Designing a minibinder for a PadR family regulator

The site on this target, a PadR family transcriptional regulator from an unclassified Streptomyces, poses a mixed chemical problem. Helices present tyrosine, proline and histidine rings, while neighbouring strands carry long polar and charged side chains. A binder has to cover the rings without leaving the polar groups short of partners.

The target sequence is: MPGFQRGAVRLHILRHAAEKEIHGAWMTEELARHGYQISPGTLYPTLHRLETDGLLVSEQRVVDGRTRRVCKVTKARKQALTEDRRALKELAREVLGDDAP

The 94-residue starting minibinder is: MSEMERLRRRLLARVRRAVRRGVSREDAELVFFAAYYASDVDEPADYLAAVYRERGDERLAERLAREIRRRARRDAEDWGLDAFDVAVEVLRRR

Folding the sequences together gives this model.
Amino acid sequence: MPGFQRGAVRLHILRHAAEKEIHGAWMTEELARHGYQISPGTLYPTLHRLETDGLLVSEQRVVDGRTRRVCKVTKARKQALTEDRRALKELAREVLGDDAP
Amino acid sequence: MSEMERLRRRLLARVRRAVRRGVSREDAELVFFAAYYASDVDEPADYLAAVYRERGDERLAERLAREIRRRARRDAEDWGLDAFDVAVEVLRRR
């Protein structure tokens, strides 16, 4: 399995987690919409590795009297992702001009 | 200590106990992931069923989902722990 595909899945998970709280079923569908077929047995271990690496944190909420659990990106990683995205956009603009996507 | 940290510690203790009782480490870790990362009470059953179905064990997948939904208390604060215990019992008997 190509390592760049694993890196792309990790980046997509972190990008969405930086924008909103995420949970497994939603993330599986979102990744599939972008062409990444992630198996059920891969998603939660991937979330676990990201949390162990300090990039995600799990939280528990009570919503309508029921316990819900979500993951979100840590503050420090969220800032780094924003900087990475900005740098990539500027590089694309330098190479492709104002028509860069 | 956060609520998720307490849950993690209790689940890890359960993983060690399950392995001592003959559940493979791989199975116990899958159940840990289901109990810890599921966002609501129904997801542990759904996740484990999907995993075992992907592995070609449809009957175990269906039994796990059925037993977790039937036996795990849905209004319990620690529904993940209940789901873990039920899943381990099913895995030990397969």
């Amino acid at each position: 399995m190509p390592g760049f595909q694993r890196g792309a899945v990790r980046l997509h998970i972190l990008r969405h987690a930086a924008e909103k709280e995420i949970h497994g079923a939603w993330m599986t569908e979102e990744l599939a919409r972008h062409g990444y077929q992630i198996s059920p047995g891969t998603l939660y271990p991937t979330l676990h590795r990201l949390e162990t690496d300090g990039l995600l944190v799990s939280e528990q909420r009570v919503v309508d009297g029921r316990t819900r659990r979500v993951c979100k990106v840590t503050k420090a990683r969220k800032q780094a992702l924003t900087e990475d995205r900005r740098a990539l956009k500027e590089l694309a603009r330098e190479v492709l001009g104002d028509d860069a996507p | 200590m956060s609520e998720m940290e307490r849950l993690r510690r209790r689940l890890l203790a359960r993983v060690r106990r399950a392995v001592r009782r003959g559940v493979s480490r791989e199975d116990a870790e899958l159940v840990f992931f289901a109990a810890y990362y599921a966002s609501d009470v129904d997801e542990p059953a759904d996740y484990l069923a999907a995993v075992y179905r992907e592995r070609g064990d449809e009957r175990l997948a269906e039994r796990l989902a059925r037993e977790i939904r039937r036996r795990a208390r849905r209004d319990a604060e620690d529904w993940g722990l209940d789901a873990f215990d039920v899943a381990v019992e099913v895995l030990r008997r397969r």

All structures and binding effects here come from computation rather than experiment. Each trial makes two mutations in the baseline, the best binder so far, and is compared with it.

What happens with M to N at position 4 and Y to F at position 47? M4 lies against the target's S58, E59, Q60 and R69, while Y47 touches target P40 and Y44 and hydrogen bonds to the P40 backbone. Predicted affinity decreases sharply, leaving no reliable model of the complex. Losing either methionine's reach or tyrosine's hydroxyl could be responsible.

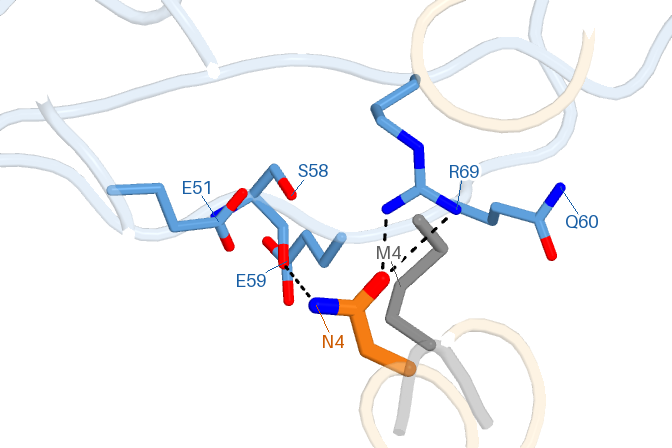
M to N at position 4 near target S58, E59, Q60 and R69, with the old side chain gray, the new orange and target residues blue. Dashes in these pictures mark polar contacts in a single prediction; the description keeps to bonds found in a majority of the models.

How about F to H at position 33 with Y to D at position 36? F33 covers target Y44, P45 and H48, and Y36 touches target S58 and hydrogen bonds to E51. This is a far poorer predicted binder, with no clear placement. Both mutations reduce hydrophobic surface, and aspartate may repel E51.

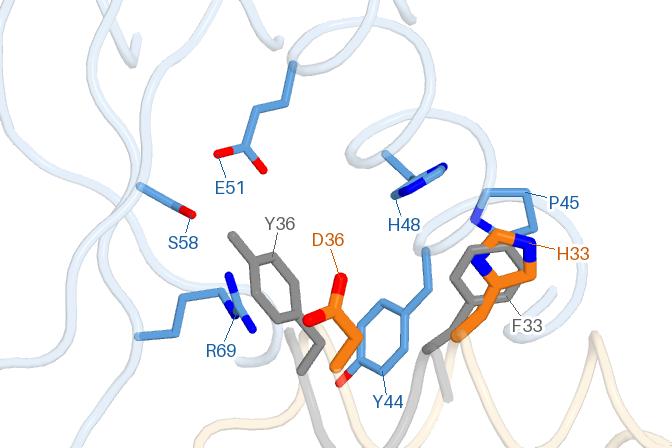
F to H at position 33 and Y to D at position 36, with target Y44, H48 and E51.

What of R to S at position 8 and A to R at position 38? R8 only grazes target H48, as A38 does target Y44 and R69. The pair is predicted to weaken binding greatly, and no convincing complex forms. An arginine at 38 might crowd and repel R69.

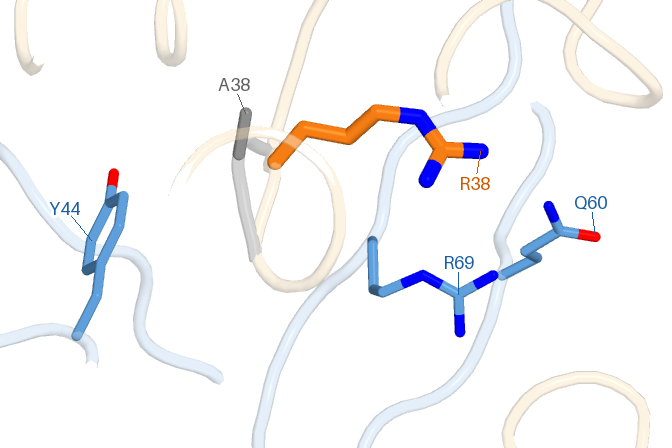
A to R at position 38, beside target Y44, Q60 and R69.

What follows from R to N at position 8 and E to N at position 54? R8 brushes target H48, and E54 brushes target S39, P40 and G41. Predicted affinity decreases steeply, and the binder's position becomes uncertain. Such light contacts do not explain the loss.

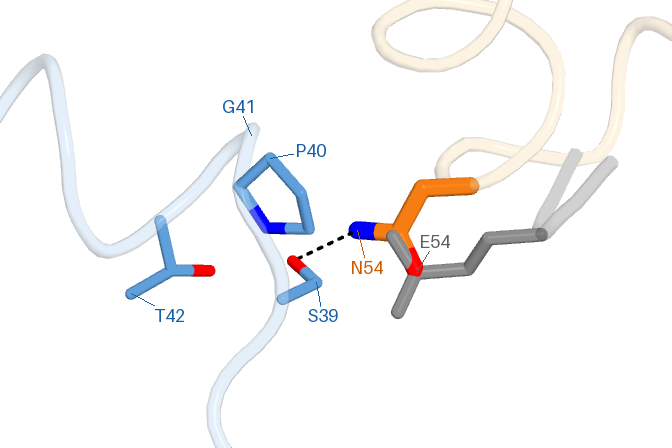
E to N at position 54, near target S39, P40 and G41.

How do E to D at position 3 and E to K at position 77 fare? E3 hydrogen bonds to target Q60, and E77 just reaches target T67. Predicted affinity is essentially unchanged, so the starting design remains the baseline. D3 rests against Q60 without the hydrogen bond, K77 makes no lasting contact, and binder Y47 picks up target G41. The bond to Q60 appears dispensable.

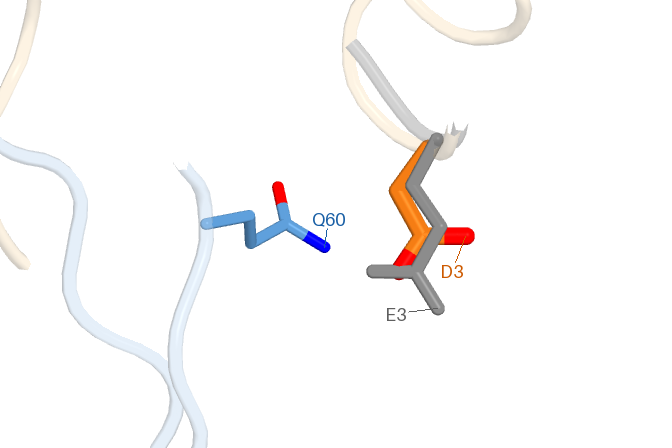
E to D at position 3 beside target Q60, with the old binder overlaid on the new pose.

What do F to I at position 33 and A to P at position 38 do? F33 sits on target Y44, P45 and H48, while A38 skims target Y44 and R69. Together they are predicted to improve binding, and both enter the baseline. I33 keeps the same partners, and P38 presses on Y44 and forms a backbone hydrogen bond to R69. Proline may stiffen the loop after helix 2 in a useful shape, although neither mutation is tested alone. Elsewhere, binder R8 gains a salt bridge with target E51, and binder E29 replaces Y37 in hydrogen bonding to target H48. Binder S39 loses its contact with target H23 and its backbone pairing with R69.

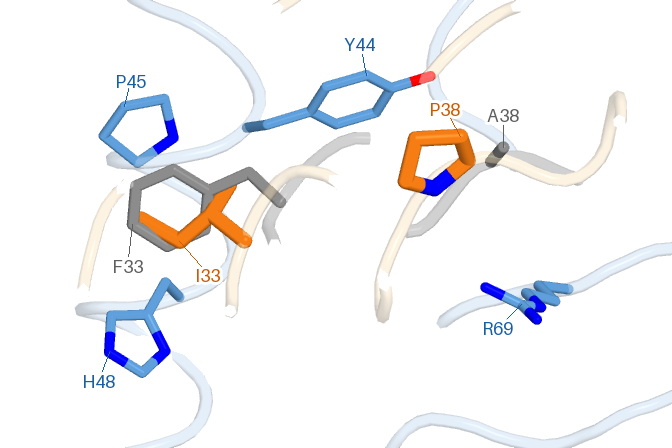
F to I at position 33 and A to P at position 38, with target Y44, P45, H48 and R69.

And A to G at position 35 with G to A at position 80? The A35 backbone hydrogen bonds to target R69, which G80 scarcely reaches. The result is a better predicted binder and becomes the baseline. Both contacts persist, binder V51 now meets target G41, and binder E54 hydrogen bonds to target S39, while the R8 salt bridge disappears. Alanine may steady helix 5, but contacts at the mutated positions do not explain the gain.

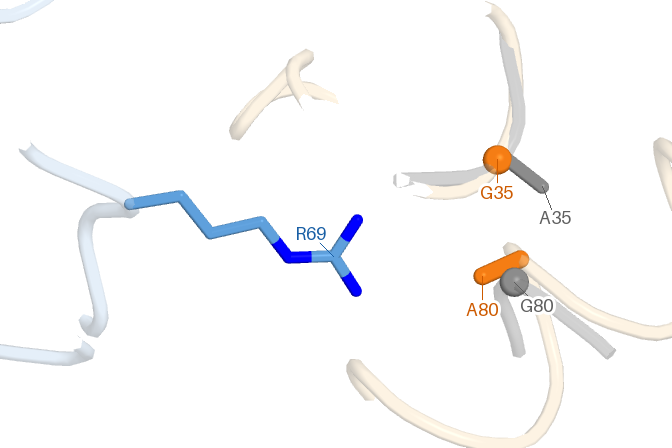
A to G at position 35 and G to A at position 80, around target R69.

What comes of P to A at position 38 and A to R at position 76? P38 engages target Y44 and R69, whereas A76 has no consistent target partner. The mutations are predicted to impair binding severely, with no dependable bound structure. That fits a loop-shaping role for proline, though the added arginine could also be responsible.

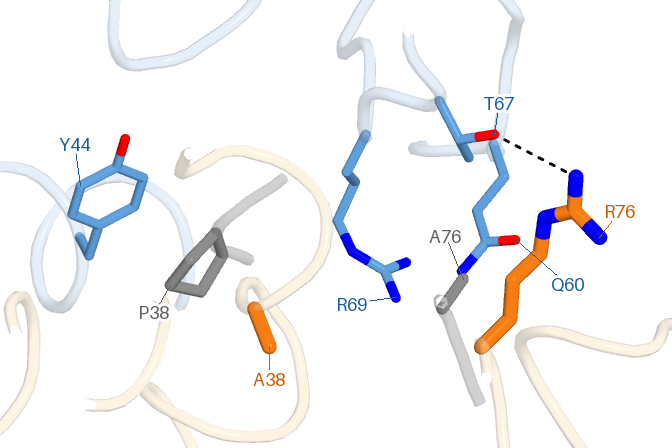
P to A at position 38 and A to R at position 76, with target Y44, T67 and R69.

What about M to F at position 4 and S to T at position 39? M4 lies across the target's strands, and binder S39 touches target R68 and hydrogen bonds to the R69 backbone. Predicted affinity decreases greatly, and the docking is unresolved. A rigid ring or an extra methyl group may not fit against the strands.

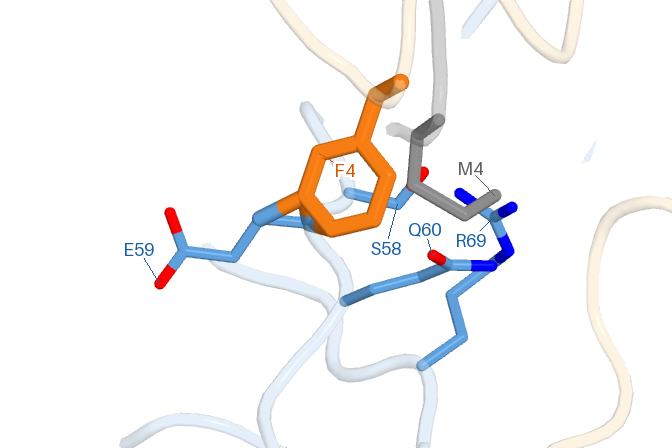
M to F at position 4, with target S58, E59, Q60 and R69.

How does the binder respond to M to I at position 4 and R to M at position 8? M4 spans target S58 to Q60 and R69, while R8 now only brushes target E51. It becomes a much poorer predicted binder, with no settled orientation. Branched isoleucine may not follow methionine's path, or helix 1 may need its arginine.

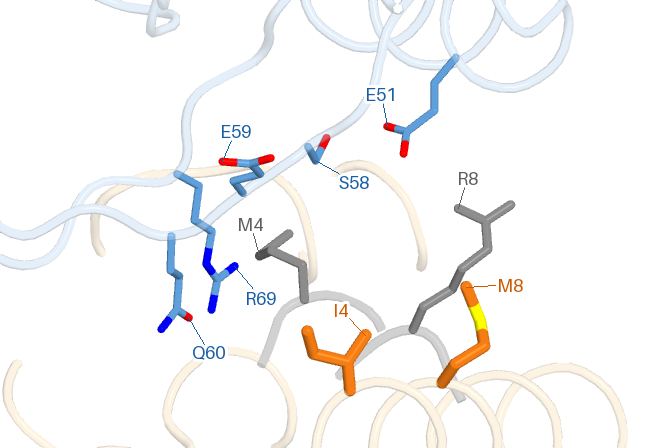
M to I at position 4 and R to M at position 8, overlaid on the earlier pose near target E51, Q60 and R69.

What is the effect of R to N at position 8 with W to Y at position 79? R8 grazes target E51, and W79 leans on target R69. Binding is predicted to weaken markedly, without a trustworthy complex. Tyrosine offers R69 a smaller aromatic face, but N8 also appears in an earlier loss, so the cause is unclear.

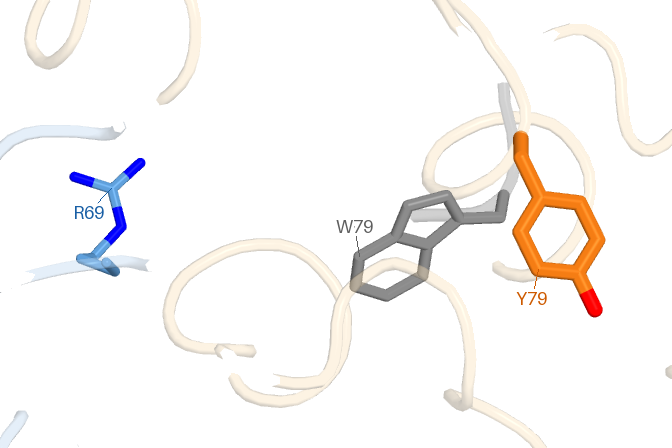
W to Y at position 79, next to target R69.

Where do L to S at position 7 and E to D at position 29 lead? L7 lightly touches target R69, and E29 rests on target H48 and hydrogen bonds to it. Predicted affinity decreases substantially, with no clear binding mode. Aspartate may be too short for H48, or losing leucine may loosen the binder's own packing.

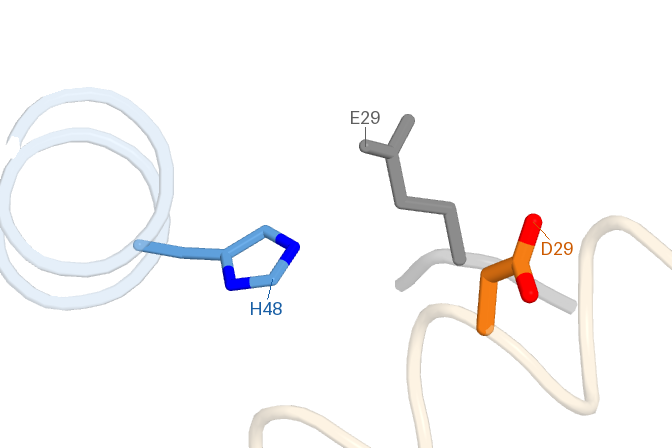
E to D at position 29, beside target H48.

What changes with L to D at position 7 and E to M at position 54? L7 borders target R69, and E54 hydrogen bonds to target S39. This is a far weaker predicted binder that cannot be placed reliably. Methionine is a poor hydrogen bond partner, and aspartate may destabilize helix 1.

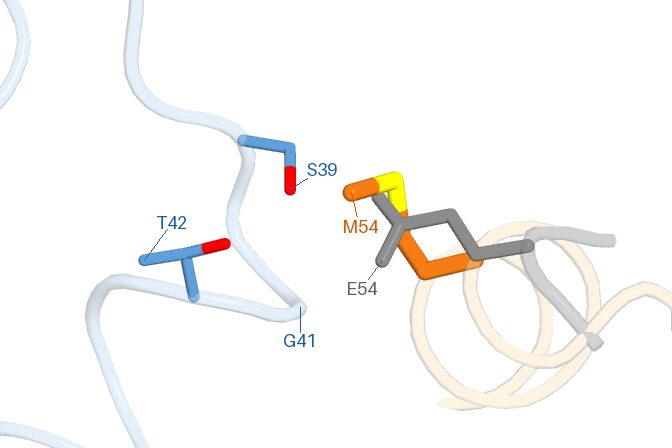
E to M at position 54, overlaid on the earlier pose near target S39, G41 and T42.

Do P to A at position 44 and A to P at position 76 matter? Neither original residue holds a contact with the target. The pair is predicted to strengthen binding and joins the baseline. A44 still has no steady partner, P76 grazes target T67, and binder Y37 adds packing against target E51. The benefit may be indirect, since alanine suits helices and proline can restrain a loop.

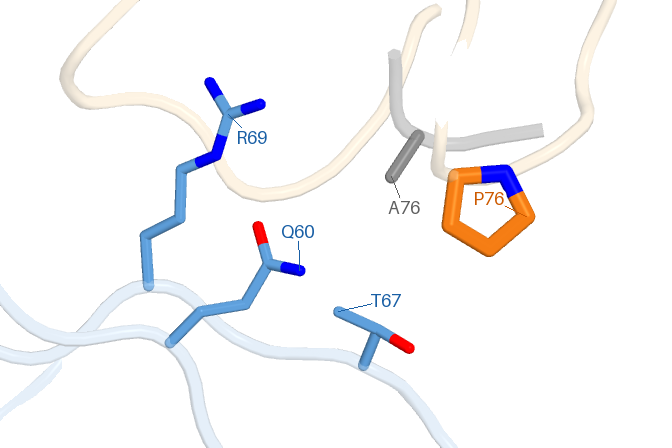
A to P at position 76, with target Q60, T67 and R69.

How about Y to D at position 37 and S to A at position 39? Y37 nestles among target Y44, L47, H48, E51 and C71, and in this baseline hydrogen bonds to both H48 and E51. Binder S39 meets target R68 and R69. The mutations are predicted to impair binding heavily, leaving no credible arrangement. Aspartate probably cannot fill the ring's space, and alanine lacks serine's hydroxyl.

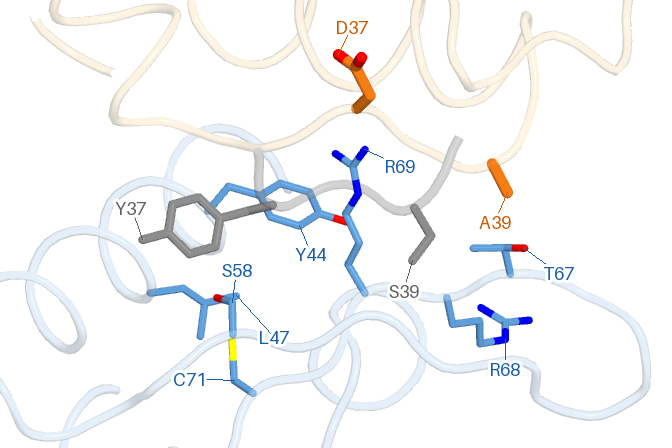
Y to D at position 37 and S to A at position 39, overlaid on the earlier pose with target Y44, L47, R68, R69 and C71.

What results from L to E at position 7 and E to G at position 43? L7 skims target R69, and E43 hydrogen bonds to target Y44. Predicted affinity decreases sharply. E7 forms a salt bridge with R69, which also gains contacts with binder Y36 and Y37 but loses its bond to the binder's G35 backbone. G43 has no stable target contact, and binder M4 and E29 lose some packing. The salt bridge apparently cannot offset these losses, and glycine may also loosen helix 3.

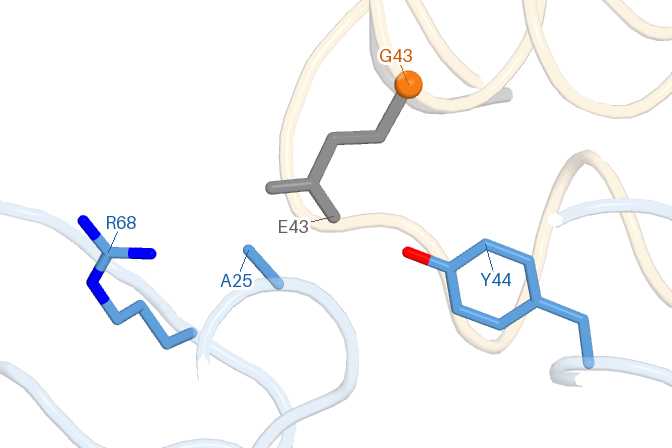
E to G at position 43, near target A25, Y44 and R68.

The best design overall carries I33, G35, P38, A44, P76 and A80. It is a far better predicted binder than the start, with a confidently modelled interface.

Its sequence is: MSEMERLRRRLLARVRRAVRRGVSREDAELVFIAGYYPSDVDEAADYLAAVYRERGDERLAERLAREIRRRARRDPEDWALDAFDVAVEVLRRR

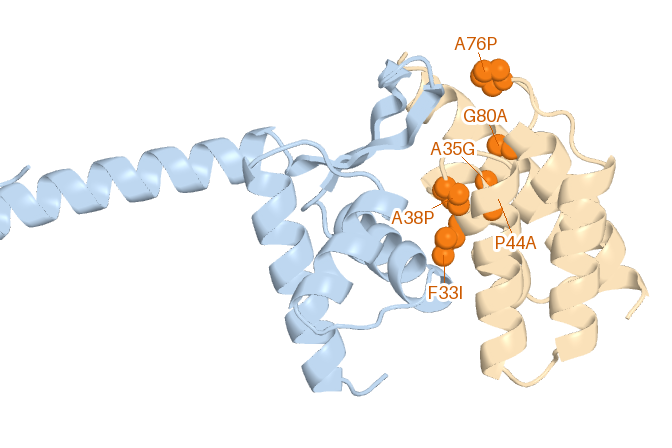
The final complex, with the target pale blue, the binder pale orange and side chains that differ from the start as orange spheres.

The predictions favor hydrophobic cover for the target's helical patch, from P40 to H48, supplied by binder I33, Y37, P38 and Y47. Around it, binder glutamates 29, 43 and 54 hydrogen bond to target H48, Y44 and S39, respectively. Against the strands, the favored binder has a flexible methionine at 4, a small hydroxyl side chain at 39 and a broad tryptophan at 79, while its backbone at 35, 36 and 38 holds target R69. Loop prolines and helical alanines accompany the predicted gains, although one gain also puts a glycine in helix 2.

The predictions argue against replacing interface tyrosines with aspartate, adding bulk beside the target's arginines, or giving up several established contacts for one salt bridge. Every variant that alters binder M4, L7 or R8 is also a much poorer predicted binder, even though the last two hardly reach the target. Because the mutations come in pairs, these preferences for individual positions remain inferences.